Scientist: The molybdopterin synthase sulfur carrier subunit offers a patch of hydrophobic side chains bordered by both acidic and basic ones. How does a small helical binder cover the greasy part while accommodating the charges?

The target sequence is: MKWKLFANFAEIAGEREIEIRMDSGITIEDALEDLFDQIPKLRELVMDEQGGVLNHVQVLCNGEEMRGEKFSQLALENDDELAIIPPMSGG

The starting minibinder, 63 residues long, is: ASSAERRRYERRRKTILKLLKELEKQYERLGPGASPEVRDDMEDKREFLLSMLKKVEEEEAAD

Structure prediction before any mutation:
């Protein structure tokens, strides 16, 4: 499994894809924590202080936008496609 | 496929198509002056979204 990153998220990470260091059976919450452990600067750009995804940031799993309850309930499979899409910015 | 499964495929497809449409609008607003880095990012995002759409269609057809 990999996180697909774009724009300033990819620039901060230095890569457009980040390997998830755990295999199937993890939740989206686990995958996000793994990403933030690898690239701490992303945490404040993706998450608010309450542990939710910031208003204009989108987390996708297989084309489906994920909400907080699904972060802890959905078990990921190895072929799942995860992406974080940053807010649109000028230019 | 059940009604719930069909609605889930439709939601996924709708989300992907919305994002593709927004990406196209962003490209039109930037015009020919967009930097190579911005253009490459948009193409990568477009390819990713098209790949996800293809997977949704394949799963729906197999279901």
């Amino acid at each position: 499994m990999k996180w697909k990153l774009f724009a300033n998220f990819a620039e901060i990470a230095g890569e457009r894809e980040i390997e998830i260091r755990m295999d199937s059976g993890i939740t989206i919450e686990d995958a996000l924590e793994d990403l933030f452990d690898q690239i701490p600067k992303l945490r404040e750009l993706v998450m608010d202080e309450q542990g939710g995804v910031l208003n204009h940031v989108q987390v996708l799993c297989n084309g489906e936008e994920m909400r907080g309850e699904k972060f802890s309930q959905l078990a990921l499979e190895n072929d799942d496609e995860l992406a974080i899409i940053p807010p649109m910015s000028g230019g | 496929a059940s009604s719930a499964e069909r609605r889930r495929y439709e939601r996924r497809r709708k989300t992907i198509l919305k994002l593709l449409k927004e990406l196209e609008k962003q490209y039109e607003r930037l015009g020919p002056g967009a930097s190579p880095e911005v253009r490459d990012d948009m193409e990568d995002k477009r390819e990713f979204l098209l790949s996800m759409l293809k997977k949704v269609e394949e799963e729906e057809a197999a279901d």

Colleague: Every structure and effect here comes from a computed model of the interface, not from measurement. The binder uses two helices. The first places Leu19 on target Leu60 and Arg8 beside target Glu64. The second rests Lys45 and Phe48 on target Phe6, while Asp44 pairs with target Lys4 and Arg16. Each mutant is compared with the working design, the best binder so far.

Scientist: What happens with aspartate 40 to methionine and methionine 52 to glutamine, both in the second helix?

Colleague: Predicted affinity is about the same, so neither is kept. Position 40 loses only a glancing contact with target Arg16. Gln52 trades packing against target Asn62 and Gly63 for hydrogen bonds to the target's Gly63 backbone and Glu81, perhaps an even exchange.

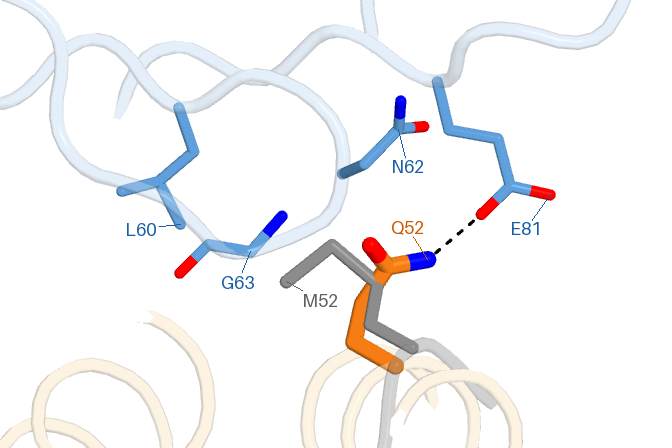
Methionine 52 to glutamine near target Asn62, Gly63 and Glu81, with the old side chain gray, the new one orange and target residues blue. Dashes in these pictures mark polar contacts in a single prediction; some don't hold up in repeat predictions, and the text doesn't count them.

Scientist: And glutamine 26 to tyrosine in the first helix, with leucine 30 to asparagine in the following loop?

Colleague: The mutant ranks about level, and the start remains the working design. Tyr26 lies against target Met88 as glutamine does, while Asn30 gives up leucine's contact with target Gly91.

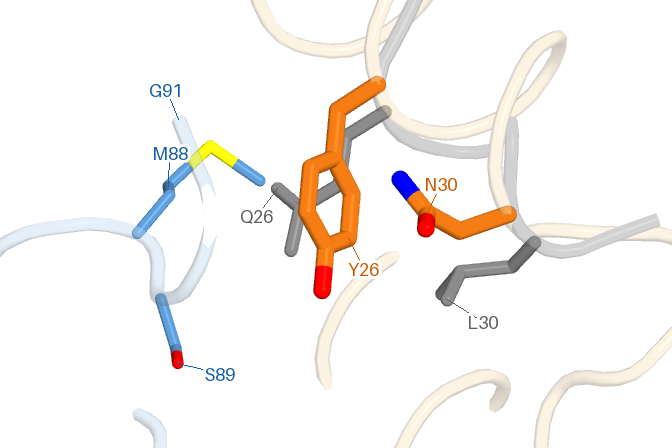
Glutamine 26 to tyrosine and leucine 30 to asparagine, with target Met88, Ser89 and Gly91.

Scientist: What about threonine 15 to asparagine and aspartate 41 to arginine, one in each helix?

Colleague: Predicted affinity is lower. Thr15 only grazes the target, whereas Asp41 touches target Phe6 and Ala7 and hydrogen-bonds to the latter's backbone. Arginine might be repelled by nearby target Arg16, but the mutant cannot be placed reliably enough to tell.

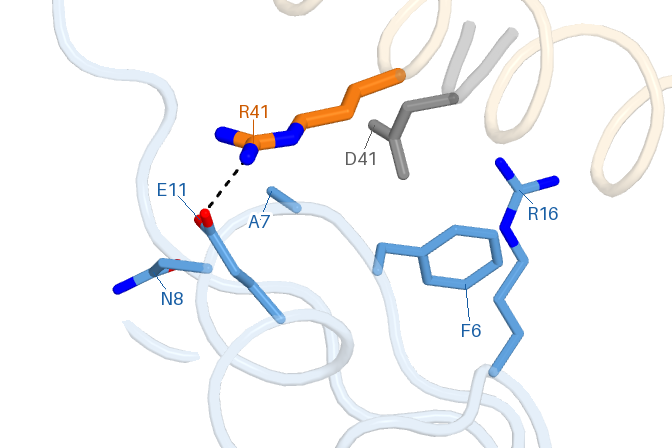
Aspartate 41 to arginine, near target Phe6, Ala7 and Arg16.

Scientist: Suppose aspartate 41 to alanine comes with phenylalanine 48 to tyrosine.

Colleague: That ranks worse. Alanine lacks aspartate's hydrogen-bonding group, and tyrosine adds a hydroxyl to a ring lying against target Lys4, Phe6, Glu81 and Ala83. The new arrangement is uncertain, and either mutation could be responsible.

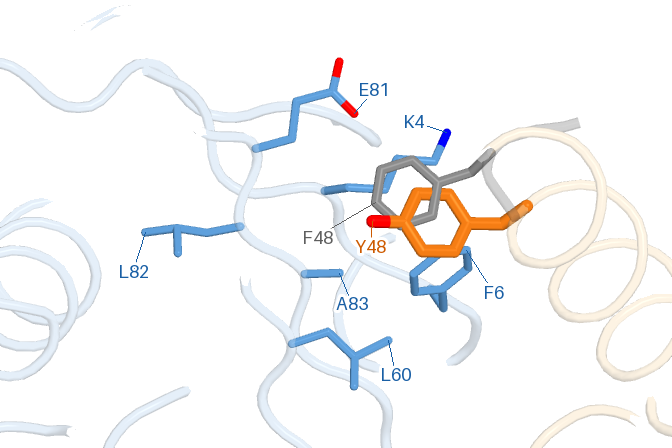
Phenylalanine 48 to tyrosine, among target Lys4, Phe6, Glu81 and Ala83.

Scientist: How do lysine 45 to methionine and serine 51 to glycine fare in the second helix?

Colleague: Predicted affinity increases greatly, and this becomes the working design. Met45 keeps lysine's contacts with target Phe6 and Ile85 and adds target Pro86. An uncharged chain plausibly suits that nonpolar surface, since burying a charge is costly. However, Gly51 arrives too, dropping a faint contact with target Glu81, so the credit cannot be divided. Elsewhere, binder Leu19 gains target Ile85, and binder Asp41 loses its backbone hydrogen bond.

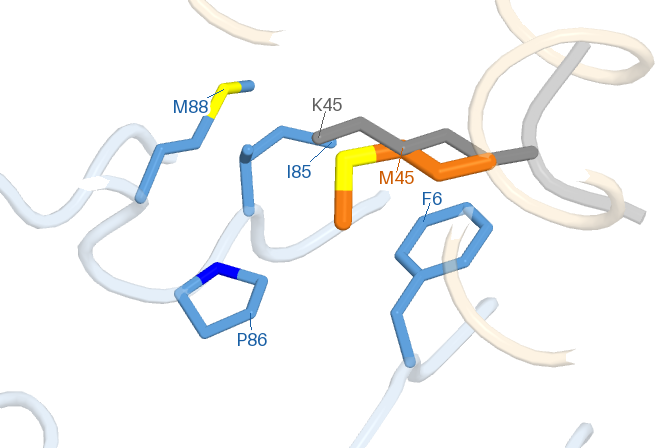
Lysine 45 to methionine, beside target Phe6, Ile85 and Pro86.

Scientist: On that background, what do arginine 11 to lysine and aspartate 41 to proline do?

Colleague: They are expected to reduce affinity. In the first helix, Lys11 loses arginine's salt bridge to target Glu64 but stays near the like-charged target Lys70. Pro41 removes the bridge that Asp41 now makes to target Arg16, and proline may also strain the helix.

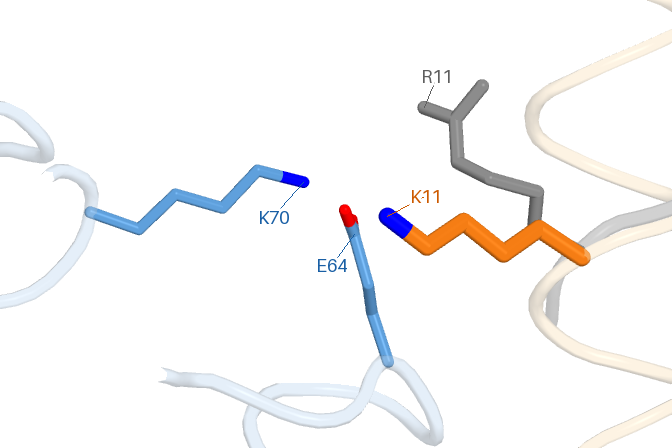
Arginine 11 to lysine, with target Glu64 and Lys70.

Scientist: And arginine 11 to tyrosine with aspartate 44 to leucine?

Colleague: Predicted affinity decreases. Tyr11 still touches target Glu64, and Leu44 target Arg16, but the salt bridges to both disappear, as does the one to target Lys4. Neutral packing seems a poor substitute for charge pairing here.

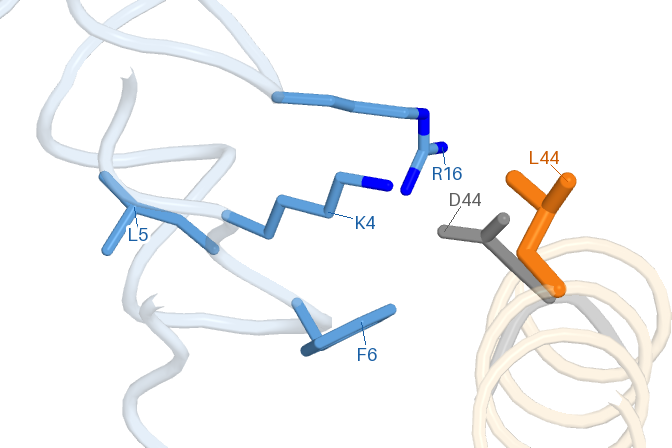
Aspartate 44 to leucine, near target Lys4, Phe6 and Arg16.

Scientist: What comes of leucine 23 to isoleucine, in the first helix, with phenylalanine 48 to tyrosine?

Colleague: This mutant ranks better, and both mutations are carried forward. Their partners stay the same, target Met88 for position 23 and target Lys4, Phe6 and Ala83 for position 48. Binder Leu19 gains target Gln58, while binder Asp41 loses its salt bridge, so the contacts offer no clear explanation. Tyr48 is evidently acceptable in this setting, despite its earlier result alongside Ala41.

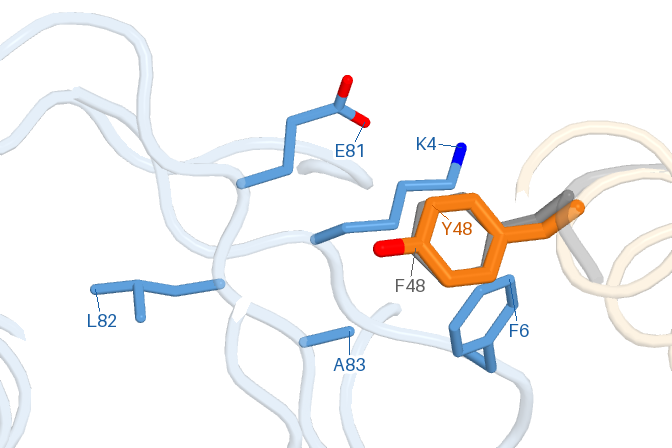
Phenylalanine 48 to tyrosine, with target Lys4, Phe6 and Ala83.

Scientist: What if the first helix takes arginine 11 to glutamate and leucine 19 to glutamate?

Colleague: Predicted affinity is far lower. Leu19 reaches target Gln58, Leu60, Ile85 and Met88, but glutamate retains only the first, probably because a carboxylate prefers water to hydrophobic neighbours. Binder position 11 also forfeits its bridge to target Glu64.

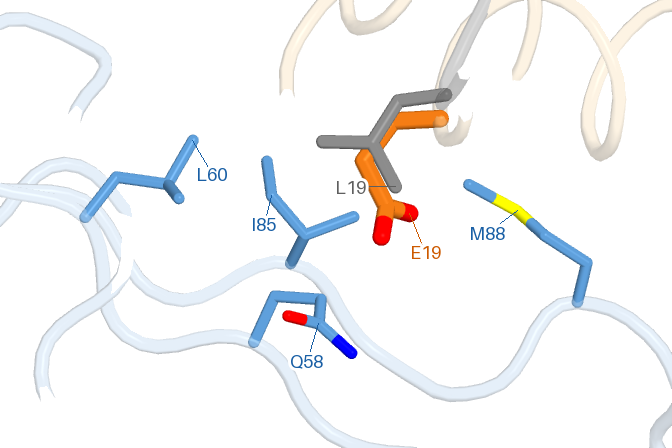
Leucine 19 to glutamate, among target Gln58, Leu60, Ile85 and Met88.

Scientist: In the second helix, how about leucine 49 to asparagine and lysine 55 to asparagine?

Colleague: The pair ranks far worse. Short, neutral Asn55 cannot reproduce lysine's salt bridge to target Glu81. Position 49 hardly meets the target either way, though asparagine favors helices less than leucine does and could unsettle the binder itself.

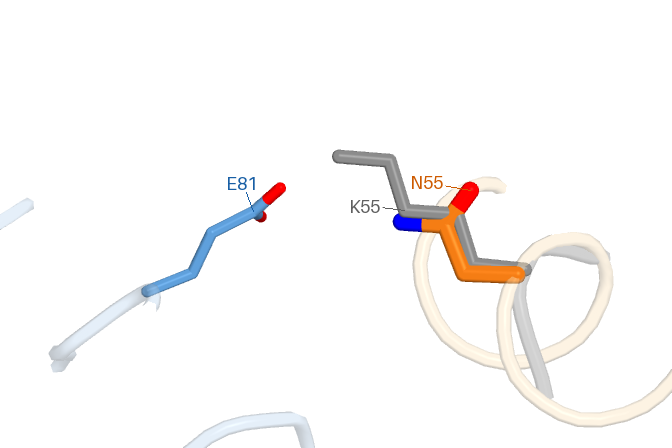
Lysine 55 to asparagine, beside target Glu81.

Scientist: What is the effect of threonine 15 to tyrosine with methionine 52 to tryptophan?

Colleague: They are expected to reduce affinity. Unlike threonine, Tyr15 lies against target Gln58, Leu60 and Glu65, hydrogen-bonding to the first, and Trp52 adds a hydrogen bond to target Glu81. Yet binder Arg11 loses target Glu64, and binder Arg12 no longer rests against target Asn62. The large rings may gain their contacts at the expense of more useful ones.

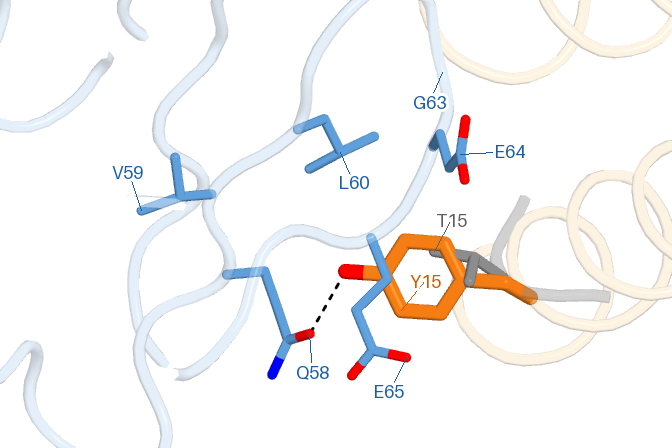
Threonine 15 to tyrosine, near target Gln58, Leu60 and Glu65.

Scientist: And arginine 11 to lysine with tyrosine 48 to phenylalanine?

Colleague: Predicted affinity decreases. Phe48 keeps tyrosine's partners, while Lys11 again fails to bridge to target Glu64. Arginine's longer reach may matter, although a contribution from the missing hydroxyl cannot be excluded.

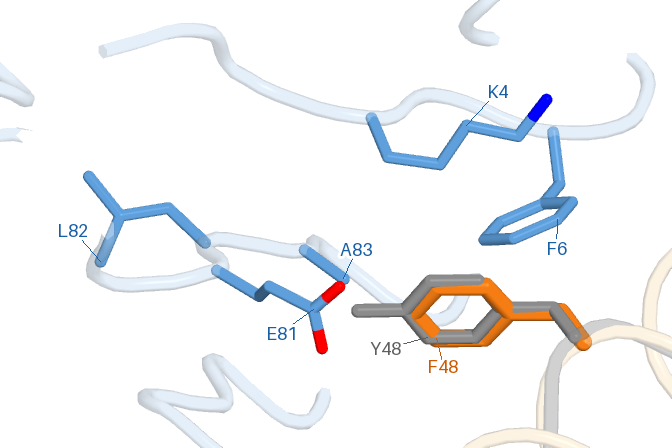
Tyrosine 48 to phenylalanine, beside target Lys4, Phe6 and Ala83.

Scientist: How does leucine 19 to glutamate do alongside isoleucine 23 to leucine?

Colleague: It ranks worse than the working design. Position 23 still meets target Met88, but Glu19 again abandons target Leu60, Ile85 and Met88. That looks like the main cost, even though binder Asp41 regains its bridge to target Arg16.

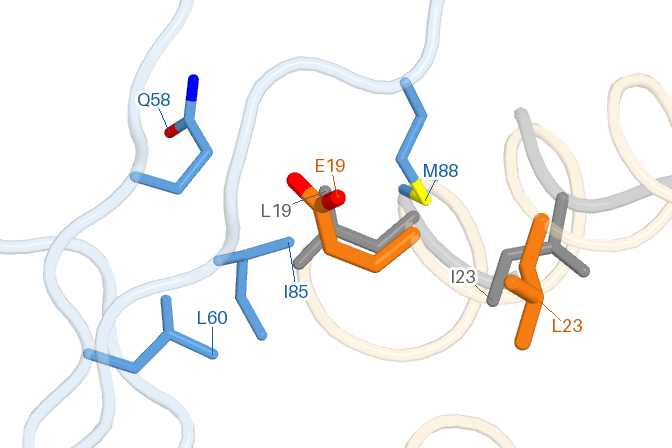
Leucine 19 to glutamate and isoleucine 23 to leucine, with target Gln58, Leu60, Ile85 and Met88.

Scientist: What about aspartate 41 to phenylalanine and methionine 52 to aspartate?

Colleague: Predicted affinity is much lower. In the working design, Asp41 touches target Ala7, and Met52 covers target Asn62, Gly63 and Glu81. Asp52 might repel that glutamate and Phe41 might crowd its site, but with no dependable structure for the mutant, these are guesses.

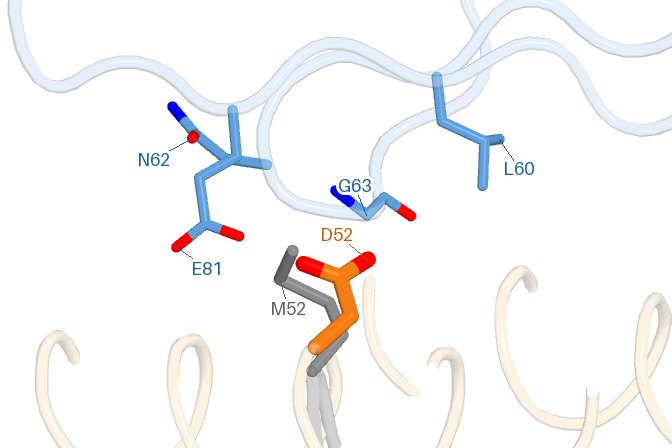
Methionine 52 to aspartate, overlaid on the working design's pose, near target Asn62, Gly63 and Glu81.

Scientist: Suppose arginine 8 to lysine accompanies leucine 19 to glutamate.

Colleague: Then predicted affinity decreases sharply. Lys8 loses arginine's salt bridge to target Glu64, and Glu19 holds only target Gln58. Binder Thr15 picks up target Gly63, Glu64 and Glu65, apparently too little to compensate.

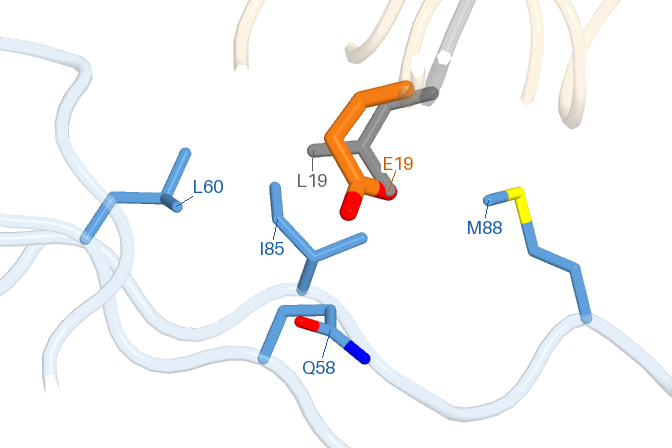
Leucine 19 to glutamate, facing target Gln58, Leu60, Ile85 and Met88.

Scientist: And leucine 19 to arginine with aspartate 41 to asparagine?

Colleague: This ranks far worse. Asn41 preserves the contact with target Ala7. Arg19 hydrogen-bonds to target Gln58 and still touches target Met88, but loses target Leu60 and Ile85. Together with the glutamate mutants, this suggests that neither charge suits the patch.

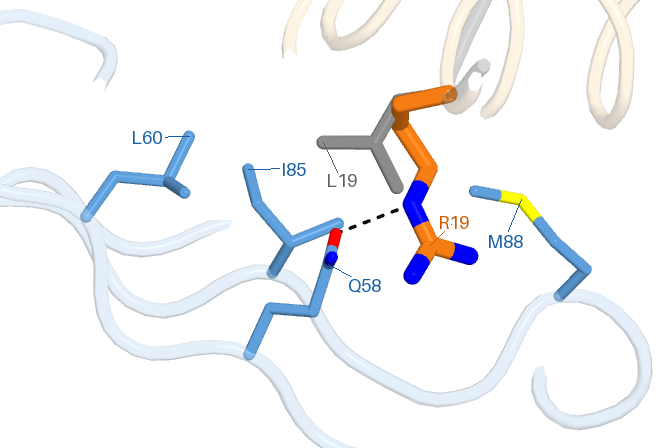
Leucine 19 to arginine, among target Gln58, Leu60, Ile85 and Met88.

Scientist: What do glutamine 26 to methionine and valine 56 to isoleucine change?

Colleague: Predicted affinity is essentially unchanged, and neither is adopted. Met26 stays against target Met88 without glutamine's hydrogen bond to its backbone, so that bond seems dispensable. Late in the second helix, Ile56 loses only a marginal contact with target Asn62.

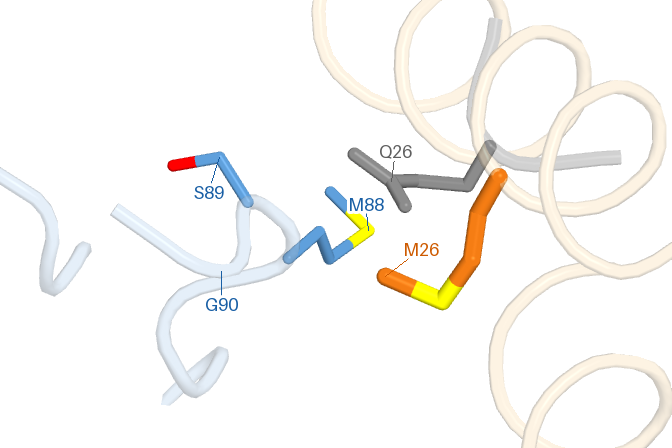
Glutamine 26 to methionine, with target Met88, Ser89 and Gly90.

Scientist: How about methionine 42 to leucine and aspartate 44 to glutamate, in the second helix?

Colleague: They are expected to enhance affinity, and both are kept. In the working design, Asp44 touches target Phe6 and bridges only to target Arg16. Glu44 keeps both and bridges to target Lys4 as well, plausibly because its extra methylene extends the same charge farther. Binder Asp41 also recovers its bridge to target Arg16. Position 42 makes no lasting target contact either way, but could act indirectly.

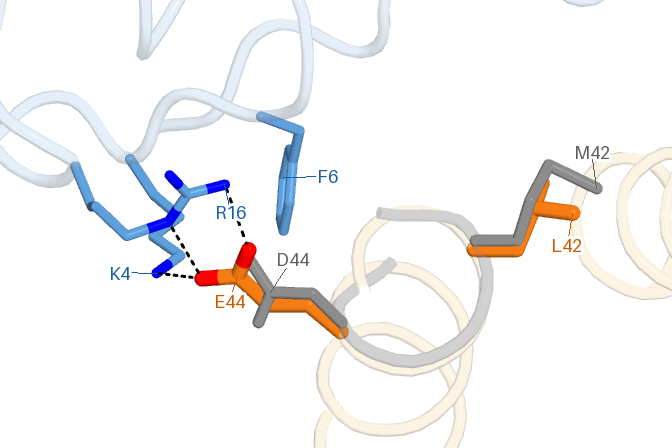
Aspartate 44 to glutamate and methionine 42 to leucine, with target Lys4, Phe6 and Arg16.

Scientist: Which design is best overall?

Colleague: That last mutant, which ranks far better than the start and has a confidently predicted interface. It carries Ile23, Leu42, Glu44, Met45, Tyr48 and Gly51.

Its sequence is: ASSAERRRYERRRKTILKLLKEIEKQYERLGPGASPEVRDDLEEMREYLLGMLKKVEEEEAAD

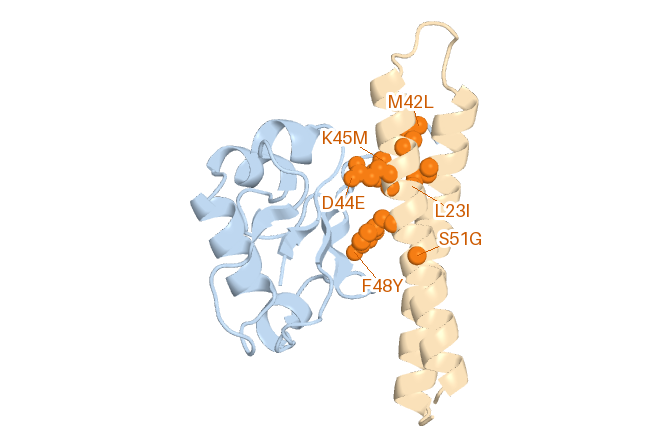
The final complex, with the target pale blue, the binder pale orange and side chains that differ from the start as orange spheres.

Scientist: So what does this target want from a binder?

Colleague: The predictions favor a nonpolar centre with matched charges around it, though mutations come in pairs, so individual roles are inferred. In the centre, they favor leucine at binder position 19 against target Leu60 and Ile85, methionine at 45 against target Phe6 and Pro86, and an aromatic ring at 48 over target Lys4, Phe6 and Ala83. Binder Ile23 covers target Met88, while binder Arg12 and Met52 lie along the target's Asn62 and Gly63.

At the rim, they favor binder arginines at 8 and 11 for target Glu64, lysine at 55 for target Glu81, and glutamate at 44 for target Lys4 and Arg16. Binder Asp41 is worth keeping, since every mutant replacing it ranks worse, whereas position 26 appears tolerant. The predictions argue against a charge at 19, against neutralizing the rim's salt bridges or swapping its arginines for lysine, and against bulky additions that gain contacts while displacing existing ones.